User: The target is an Inhibitor I9 domain-containing protein from Aspergillus subgen. Circumdati, and the binder is an antibody Fv. These are the sequences.
Target: MPVIVYVADREMFRDDDSIFHEILASHGIQKGDYEVELYATFPMLIFDELSDDVISELETIEVVQIERVD
Starting Fv, VH and VL: VH: QVQLVQSGAEVKKPGASVKVSCRASGYSYRNLGISWVRQAPGQGLEWMGWINTFLDETDYSQKLQGRVTMTTDTSTNTVYMELRTLQSDDTAVYYCAREQLDFKKRDEYKSTEVWGQGTTVTVSS VL: DVVMTQSPLSLPVTLGQPASISCRSSQSLLYINGNIYLNWFQQGPGQSPRRLIYKVSNLDSGVPDRFSGSGSGTDFTLKISRVEAEDVGVYYCMQLTLDGSTFGGGTKVEIK

Here is the predicted structure of the unmutated complex.
Amino acid sequence: MPVIVYVADREMFRDDDSIFHEILASHGIQKGDYEVELYATFPMLIFDELSDDVISELETIEVVQIERVD
Amino acid sequence: QVQLVQSGAEVKKPGASVKVSCRASGYSYRNLGISWVRQAPGQGLEWMGWINTFLDETDYSQKLQGRVTMTTDTSTNTVYMELRTLQSDDTAVYYCAREQLDFKKRDEYKSTEVWGQGTTVTVSS
Amino acid sequence: DVVMTQSPLSLPVTLGQPASISCRSSQSLLYINGNIYLNWFQQGPGQSPRRLIYKVSNLDSGVPDRFSGSGSGTDFTLKISRVEAEDVGVYYCMQLTLDGSTFGGGTKVEIK
Repeated sequence: MPVIVYVADREMFRDDDSIFHEILASHGIQKGDYEVELYATFPMLIFDELSDDVISELETIEVVQIERVD
Repeated sequence: QVQLVQSGAEVKKPGASVKVSCRASGYSYRNLGISWVRQAPGQGLEWMGWINTFLDETDYSQKLQGRVTMTTDTSTNTVYMELRTLQSDDTAVYYCAREQLDFKKRDEYKSTEVWGQGTTVTVSS
Repeated sequence: DVVMTQSPLSLPVTLGQPASISCRSSQSLLYINGNIYLNWFQQGPGQSPRRLIYKVSNLDSGVPDRFSGSGSGTDFTLKISRVEAEDVGVYYCMQLTLDGSTFGGGTKVEIK
């Protein structure tokens, strides 16, 4: 099930050391494991799948929104 | 299919404000932002800005910063664009637009962009 | 501010012949991830704009394959391999960065 992750804070996405990237890295997710599209001016990350544990951690970040594609 | 339906034409005097609505119908309003683009008579397209419909985060063109405000009403799937201190050169057709992703298979998707029908705003004395 | 310059401003074309439209940015559009977010739009007479191409060369759904896009860095091209009557209208390039978006000035395609 595809998962779309929106990061509304551009600097959080740009900063490789941000909590956003730390969470991904802690679950073995690296650059290249997902597609990045720019929708308007905000990054939209497209995952083929993303575990519920990762989703739950990412959702603690106020500027992160997640859509599961049914 | 997602459709974007905009509010009707407006006639305003210089110094007034206008607020144009853009309502999404169909499946995917909640997860995608809305771009606003305007076109003065006989002129090209001008990007005005964008709003993220979840967090009310916005980006405005530098030219319009300070005069434009974009907001959302998630209960009605509607985005608003307000342009203040109108002048005659704000006469234009105002469009909203959004990207739409259609997943055919788990790892295959198509991208399209949906545009509203446009809202004519005329600023005259 | 990124300025997008299109040429020509007006392009009279003969049906069935190729057409080419140029777009140049004032600075490189190459994003750090290796992508270039340069889109092309078509606007027929009296119509809302329609996106034709995203990320330089990807056709939107339903766009005929006679349209193609190419380019890199600051120079981009939209090509129509065989112009049809329905292709008349104004074509715009648009750049998209994390800091905003700007359109080119447009190229009007007419049948001569």
Where does the Fv sit on the target?

Model: It covers a mixed surface. Strand residues I4, Y6, E35 to Y39, F42 to M44, I46, V64, Q65 and E67 supply most of it, helix residues R10, F13 and R14 sit at one side, and loops around P2, A8, A40, T41 and V63 fill in the rest. So there are greasy patches, a negative stretch at E35 and E37, and a positive one at R10 and R14. Binder residues carry a VH or VL tag here; untagged residues are the target's. Numbering runs straight along each chain. Structures and outcomes alike are computed, with no laboratory measurement behind them.

User: The first step pairs VH Y109W in CDR-H3 with VL L96V in CDR-L3. What happens?

Model: The pair is predicted to leave binding about unchanged, so the parent stays. VH Y109 hydrogen-bonds to E37 and rests against I46; the tryptophan keeps only I46. VL L96 touches L38, A40 and T41, and the smaller valine gives up T41. Both replacements remain hydrophobic, which may be why the losses cost so little.

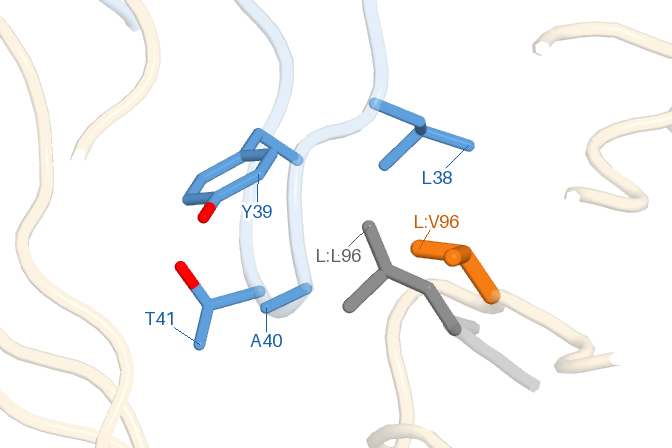
Close-up of VL L96V, with the old side chain gray, the new one orange and target residues L38, Y39, A40 and T41 blue. Each close-up shows one of several predicted models, with close polar atoms joined by dashes; the text goes by what most predictions agree on, which may be fewer bonds.

User: Next come VH W50L in CDR-H2 and VH D107Y in CDR-H3. How do they fare?

Model: The calculation favors neither version clearly, and the parent is kept. VH W50 lies on Y39, A40 and F42; the leucine trades Y39 for T41. VH D107 only grazes D48, whereas the tyrosine makes fuller contact with it. Leucine is smaller than tryptophan but still greasy, which probably suits this patch well enough.

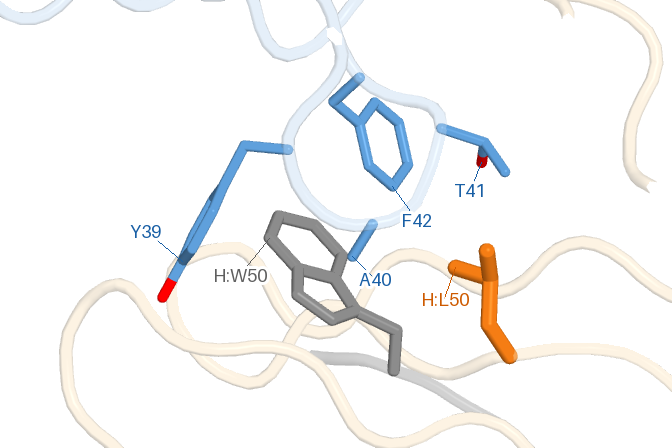
Close-up of VH W50L near target residues Y39, A40, T41 and F42.

User: The following step changes two CDR-H2 residues, VH F54W and VH E57Q. What is the result?

Model: Predicted affinity stays about level, and the parent does not change. VH F54 packs on Q65, and the larger tryptophan reaches Y6 and A8 as well. VH E57 rests on A8 and F42, while the glutamine merely brushes them. A gain at one position may offset a loss at the other, though the pair cannot show that.

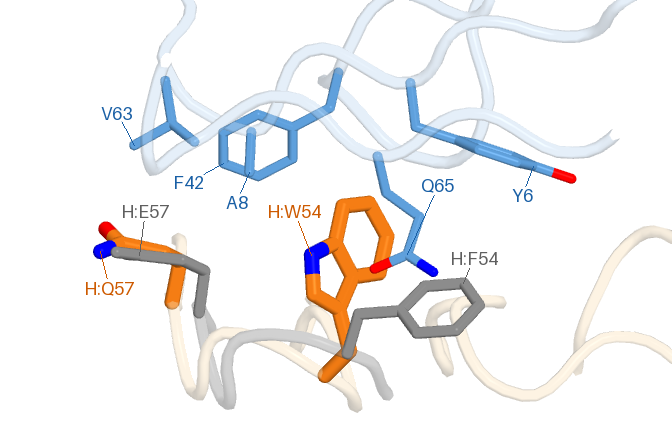
Close-up of VH F54W and E57Q near target residues Y6, A8, F42, V63 and Q65.

User: What do VH F54A in CDR-H2 and VH F103R in CDR-H3 do together?

Model: They are predicted to weaken binding, and the parent remains. VH F54 covers Q65, and VH F103 sits among P2, I4, I46 and V69. Neither new side chain is placed reliably by the model. A likely reason is that a charged arginine is poorly suited to such greasy surroundings, but alanine also removes an aromatic ring, and the step does not separate the two.

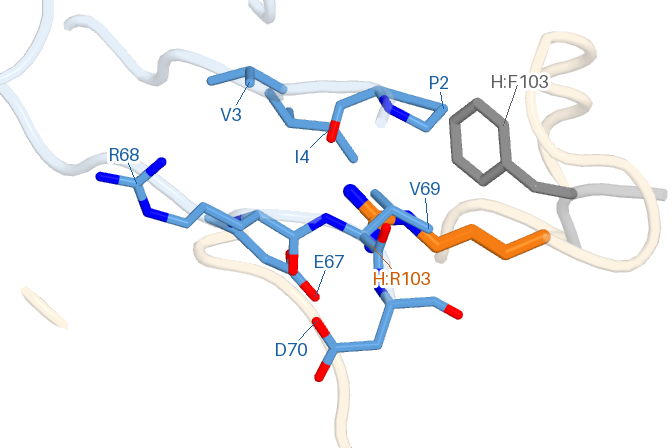
Close-up of VH F103R, laid onto the earlier design's pose, near target residues P2, V3, I4, E67, R68, V69 and D70.

User: The next pair is VH N31W in CDR-H1 and VL D99N in CDR-L3. Does the parent change?

Model: No, the calculation ranks the pair about equal to it. VH N31 makes slight contact with Y6, and VL D99 forms a salt bridge with R14. Asparagine has no charge to keep that bridge, and the model is unsure where either new side chain goes. The contacts therefore don't explain why the predicted affinity holds up.

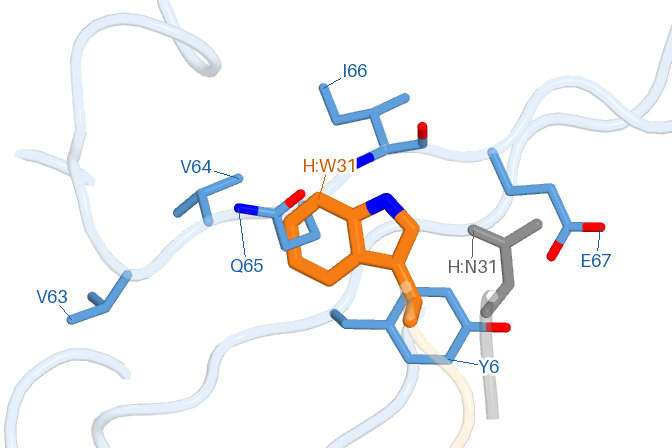
Close-up of VH N31W, laid onto the earlier design's pose, near target residues Y6, V63, V64, Q65, I66 and E67.

User: Now VH N52F in CDR-H2 and VL N33D in CDR-L1. What is the outcome?

Model: This pair is predicted to strengthen binding, and it becomes the new parent. VH N52 hardly meets A8, while the phenylalanine packs against both Y6 and A8. VL residue 33 skims V36 before and after. An aromatic ring probably suits Y6 and A8 better than a polar asparagine, but the mutations arrive together, so the gain can't be assigned to either.

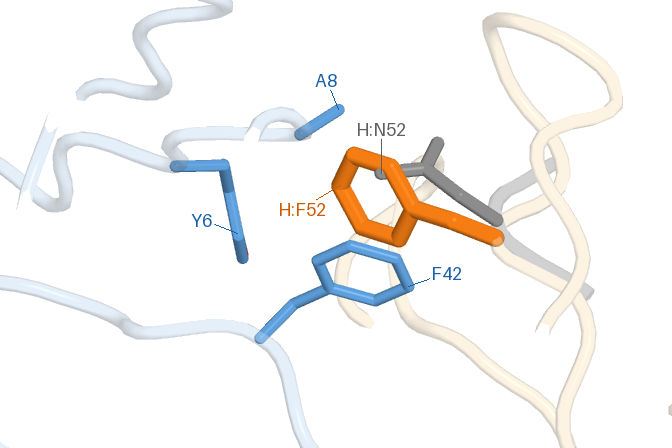
Close-up of VH N52F near target residues Y6, A8 and F42.

User: On that parent, the step is VH R106Y in CDR-H3 with VL D33K in CDR-L1. How does it rank?

Model: About the same, so the parent is retained. VH R106 has no lasting contact with the target, whereas the tyrosine packs on P2, I46 and D48. VL D33 only skims V36, and the lysine forms a salt bridge with E35, as opposite charges allow. Yet these additions bring no predicted gain. Some contacts slip elsewhere, including VH R98 on Y39 and VH L101 on I46, which may offset them.

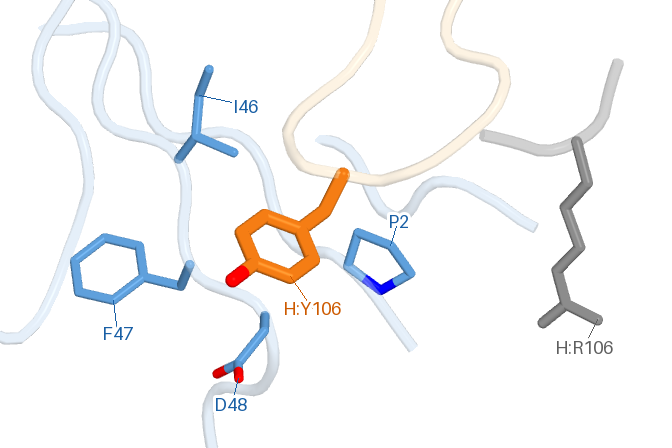
Close-up of VH R106Y, with the old binder laid onto the new pose, near target residues P2, I46, F47 and D48.

User: What about VH G33P in CDR-H1 with VL L96S in CDR-L3?

Model: Together they are expected to enhance affinity by a large margin, and both are carried into the new parent. VH G33 makes a backbone hydrogen bond to Y39; the proline packs on Y39 and F42 instead. VL L96 touches L38 and A40, while the small serine keeps only A40. Nearby, VH S35 gains contact with Y39, and VH W50 moves from Y39 and A40 onto A8. Proline's greasy ring may suit Y39 and F42, but no step tests it without the serine.

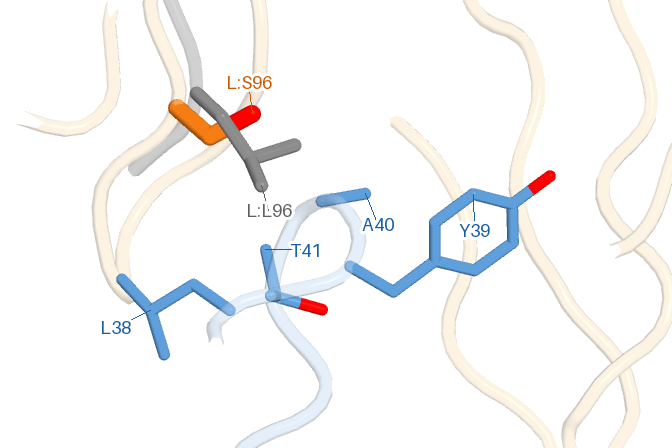
Close-up of VL L96S near target residues L38, Y39, A40 and T41.

User: Next, two CDR-H3 mutations, VH F103R and VH Y109K. Where do they land?

Model: Far below the parent, which stays in place: the pair is predicted to weaken binding strongly. VH F103 fills the space between P2, I4, I46 and V69, and VH Y109 hydrogen-bonds to E37 while packing on E37 and I46. Neither replacement has a dependable modelled position. Arginine's charge again seems a poor match for the greasy residues around position 103, though the lysine may share the blame.

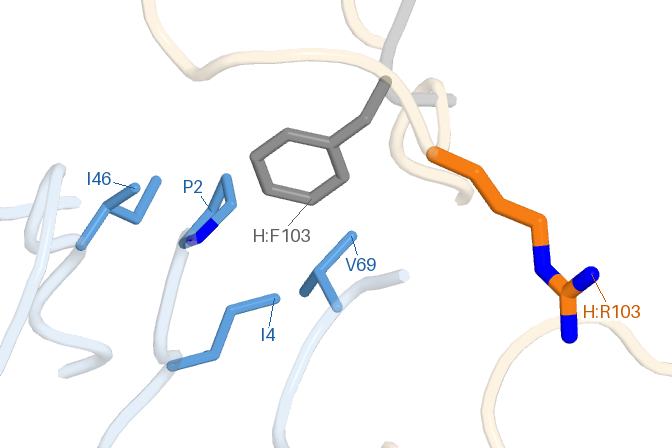
Close-up of VH F103R near target residues P2, I4, I46 and V69.

User: And VH E99Y with VH Y109K, both in CDR-H3?

Model: The calculation strongly disfavors them, leaving the parent as it is. VH E99 rests on Y39 with its negative charge close to that of E37; the tyrosine removes this clash and packs on E37 and M44. VH Y109 loses its hydrogen bond to E37, and the lysine settles against E35. On charge alone both changes look reasonable, so the contacts at these positions don't account for so large a drop.

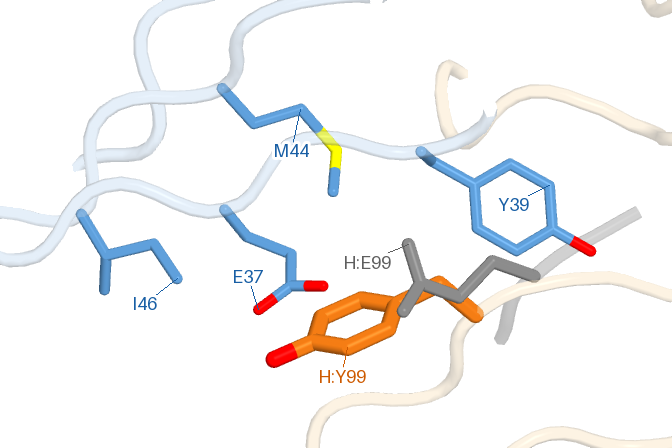
Close-up of VH E99Y near target residues E37, Y39, M44 and I46.

User: Then VH E113I in CDR-H3 and VL D99E in CDR-L3. What is predicted?

Model: A large loss of affinity is predicted, and the parent holds. VH E113 hydrogen-bonds to Y39 and packs on it; isoleucine keeps the packing but has no polar side chain to bond with. VL D99 makes a backbone hydrogen bond to R10 and a salt bridge with R14. The glutamate loses both and ends up near E11, another negative charge. Lost polar and charged pairings plausibly contribute, in shares the step can't divide.

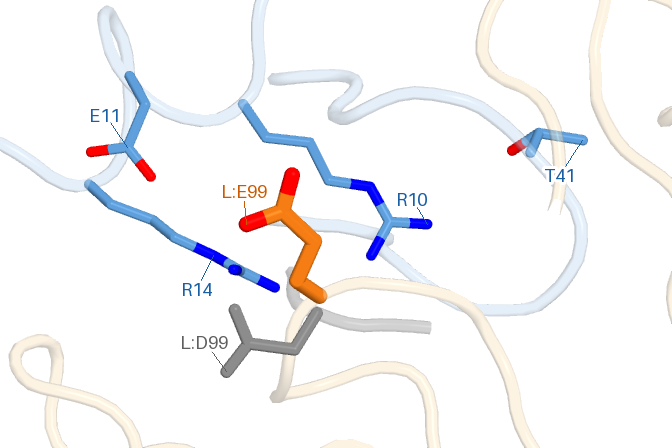
Close-up of VL D99E near target residues R10, E11, R14 and T41.

User: What do VH S35T in CDR-H1 and VH F54S in CDR-H2 do?

Model: They are expected to reduce affinity greatly, so neither is kept. VH S35 packs on Y39, but the threonine just grazes A40. VH F54 packs on Q65, and the serine barely reaches it. The smaller, polar serine probably covers Q65 less well than an aromatic ring, while threonine's extra bulk may also matter.

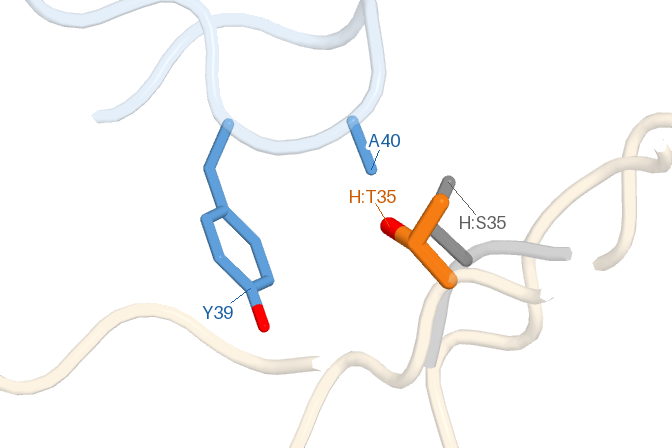
Close-up of VH S35T near target residues Y39 and A40.

User: The next step joins VH F103M in CDR-H3 to VL D99L in CDR-L3. Is it an advance?

Model: No, it is predicted to weaken binding by a wide margin, and the parent survives. VH M103 touches the same P2, I4, I46 and V69 as the phenylalanine did. VL L99 loses the salt bridge with R14 and the backbone hydrogen bond to R10, keeping only a faint contact with R10. The uncharged leucine is the more visible problem, though methionine's lack of an aromatic ring can't be ruled out.

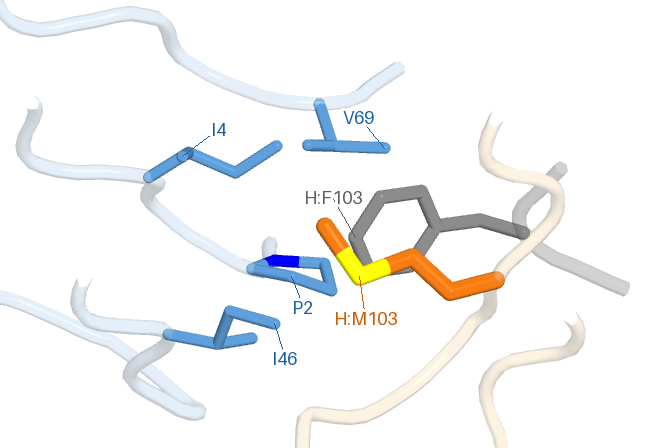
Close-up of VH F103M near target residues P2, I4, I46 and V69.

User: How about VH W50H in CDR-H2 with VH E113I in CDR-H3?

Model: The pair is strongly disfavored by the calculation, and the parent is unchanged. VH W50 packs on A8 and F42 and hydrogen-bonds to T41; the histidine touches only A40. VH E113 gives up its hydrogen bond to Y39, and the isoleucine finds no stable partner. Histidine is smaller and more polar than tryptophan, which may leave this patch less well covered.

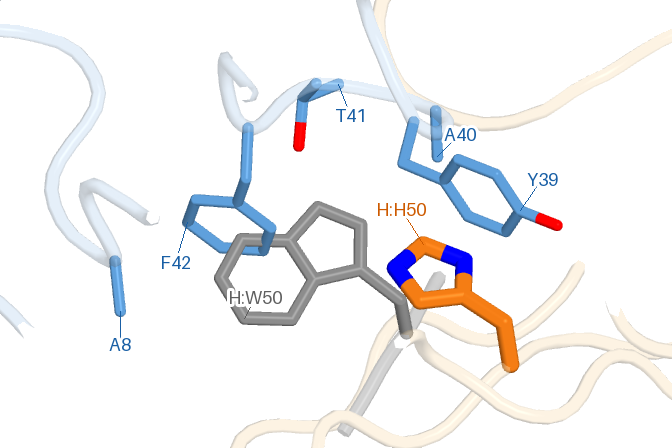
Close-up of VH W50H near target residues A8, Y39, A40, T41 and F42.

User: Next are VH F54N in CDR-H2 and VL L98E in CDR-L3. What follows?

Model: A steep predicted fall in affinity follows, and the parent carries on. VH F54 packs on Q65, which the asparagine scarcely meets. VL L98 packs on R10, F13, R14 and P43 and makes a backbone hydrogen bond to R10; the glutamate retains just a light touch on R14. Its negative charge might be expected to suit the two arginines, but that seems not to replace the lost greasy packing.

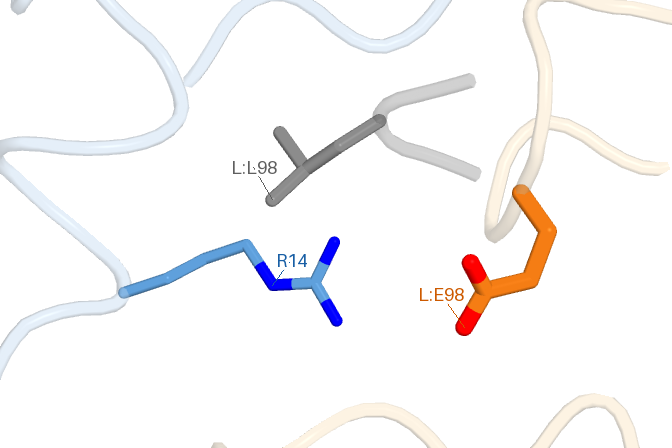
Close-up of VL L98E, with the old binder laid onto the new pose, near target residue R14.

User: Now two light-chain mutations, VL Y54F in the framework and VL S96N in CDR-L3. Do they help?

Model: They are predicted to weaken binding severely, so the parent stays. VL residue 54 brushes E37 as either tyrosine or phenylalanine. VL S96 packs on A40, while the asparagine side chain instead hydrogen-bonds to the backbone of L38. Trading one contact for another doesn't explain a loss this large.

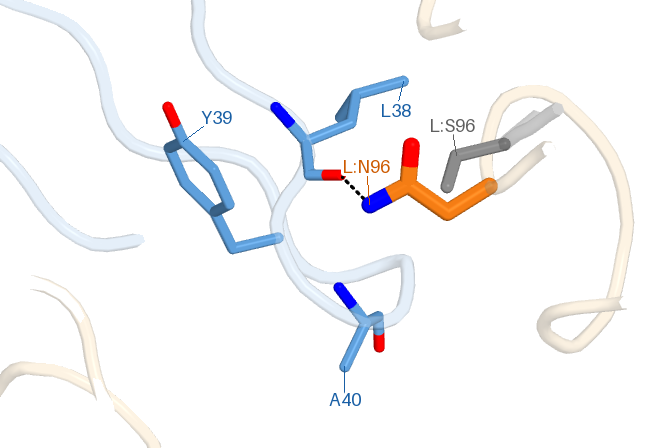
Close-up of VL S96N near target residues L38, Y39 and A40.

User: What is the effect of VH R30E in CDR-H1 with VH D107E in CDR-H3?

Model: The effect is a plain predicted loss, and the parent is kept. VH R30 forms a salt bridge with E67; the glutamate has no stable contact there. VH D107 sits near the like-charged D48, and its replacement only grazes that residue. Reversing the charge at position 30 removes the attraction to E67, a plausible cause, though the second mutation is not tested alone.

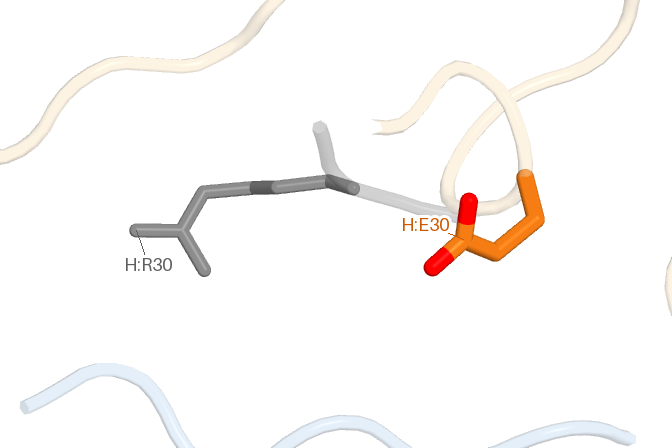
Close-up of VH R30E, with the old binder laid onto the new pose and no target residue near enough to be drawn.

User: And VH N31Y in CDR-H1 with VH L55N in CDR-H2?

Model: Affinity is expected to drop sharply, and the parent is not replaced. VH N31 packs on Y6 and makes a backbone hydrogen bond to it; the tyrosine keeps the packing, adds Q65 and loses the bond. VH L55 packs on V63, V64 and Q65, whereas the asparagine only skims E62 and V63. A polar side chain probably suits those valines less than leucine does.

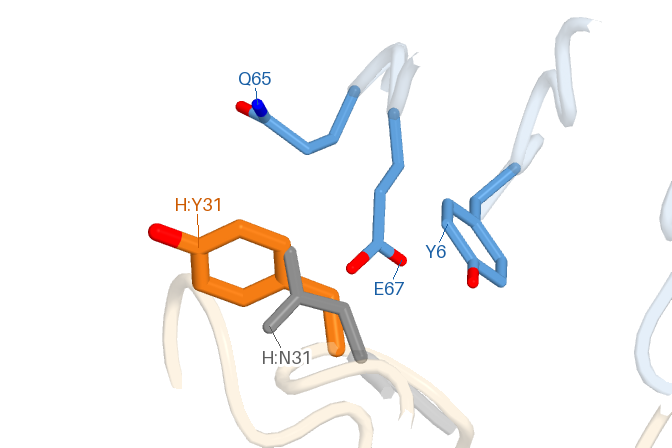
Close-up of VH N31Y near target residues Y6, Q65 and E67.

User: Which design is the overall best?

Model: It is the parent set by VH G33P with VL L96S, which also carries VH N52F and VL N33D. It is predicted to bind far better than the starting Fv, with moderate confidence in the modelled interface.
Final Fv, VH and VL: VH: QVQLVQSGAEVKKPGASVKVSCRASGYSYRNLPISWVRQAPGQGLEWMGWIFTFLDETDYSQKLQGRVTMTTDTSTNTVYMELRTLQSDDTAVYYCAREQLDFKKRDEYKSTEVWGQGTTVTVSS VL: DVVMTQSPLSLPVTLGQPASISCRSSQSLLYIDGNIYLNWFQQGPGQSPRRLIYKVSNLDSGVPDRFSGSGSGTDFTLKISRVEAEDVGVYYCMQSTLDGSTFGGGTKVEIK

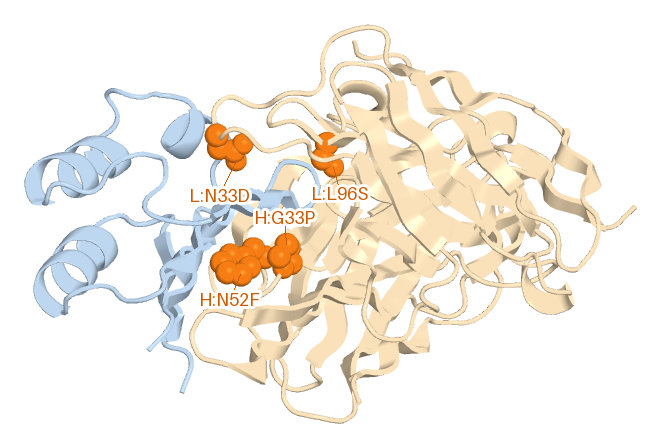
The whole final complex, with the target pale blue, the binder pale orange and the side chains that differ from the start shown as orange spheres.

User: What does this target want from a binder?

Model: The predictions favor a mostly greasy heavy-chain surface with charges placed to match. Phenylalanine at VH 103 suits P2, I4, I46 and V69; arginine there appears in two losing pairs, and methionine in one despite keeping the contacts. At VH 54 an aromatic ring looks best over Q65: tryptophan holds level, while alanine, serine and asparagine all occur in losing pairs. Leucine at VH 55 fits V63 and V64. Phenylalanine at VH 52 and proline at VH 33 come with the two gains, each alongside a light-chain mutation. VH 50 accepts leucine in the starting design, but histidine falls in a losing pair later.

Polar partners matter too. VH Y109 and E113 bond to E37 and Y39, and lysine at 109 or isoleucine at 113 is best avoided. A positive residue at VH 30 answers E67. On the light chain, L98 wants to stay greasy beside R10, F13, R14 and P43. An aspartate at VL 99 pairs with R14; asparagine is tolerated early on, but glutamate and leucine sit in losing pairs. At VL 96, serine belongs to the largest gain and asparagine to a loss that the contacts leave unexplained.

Most of these lessons rest on paired mutations, so they are leanings, not proofs. Added contacts alone are also a weak guide, as VH R106Y with VL D33K shows.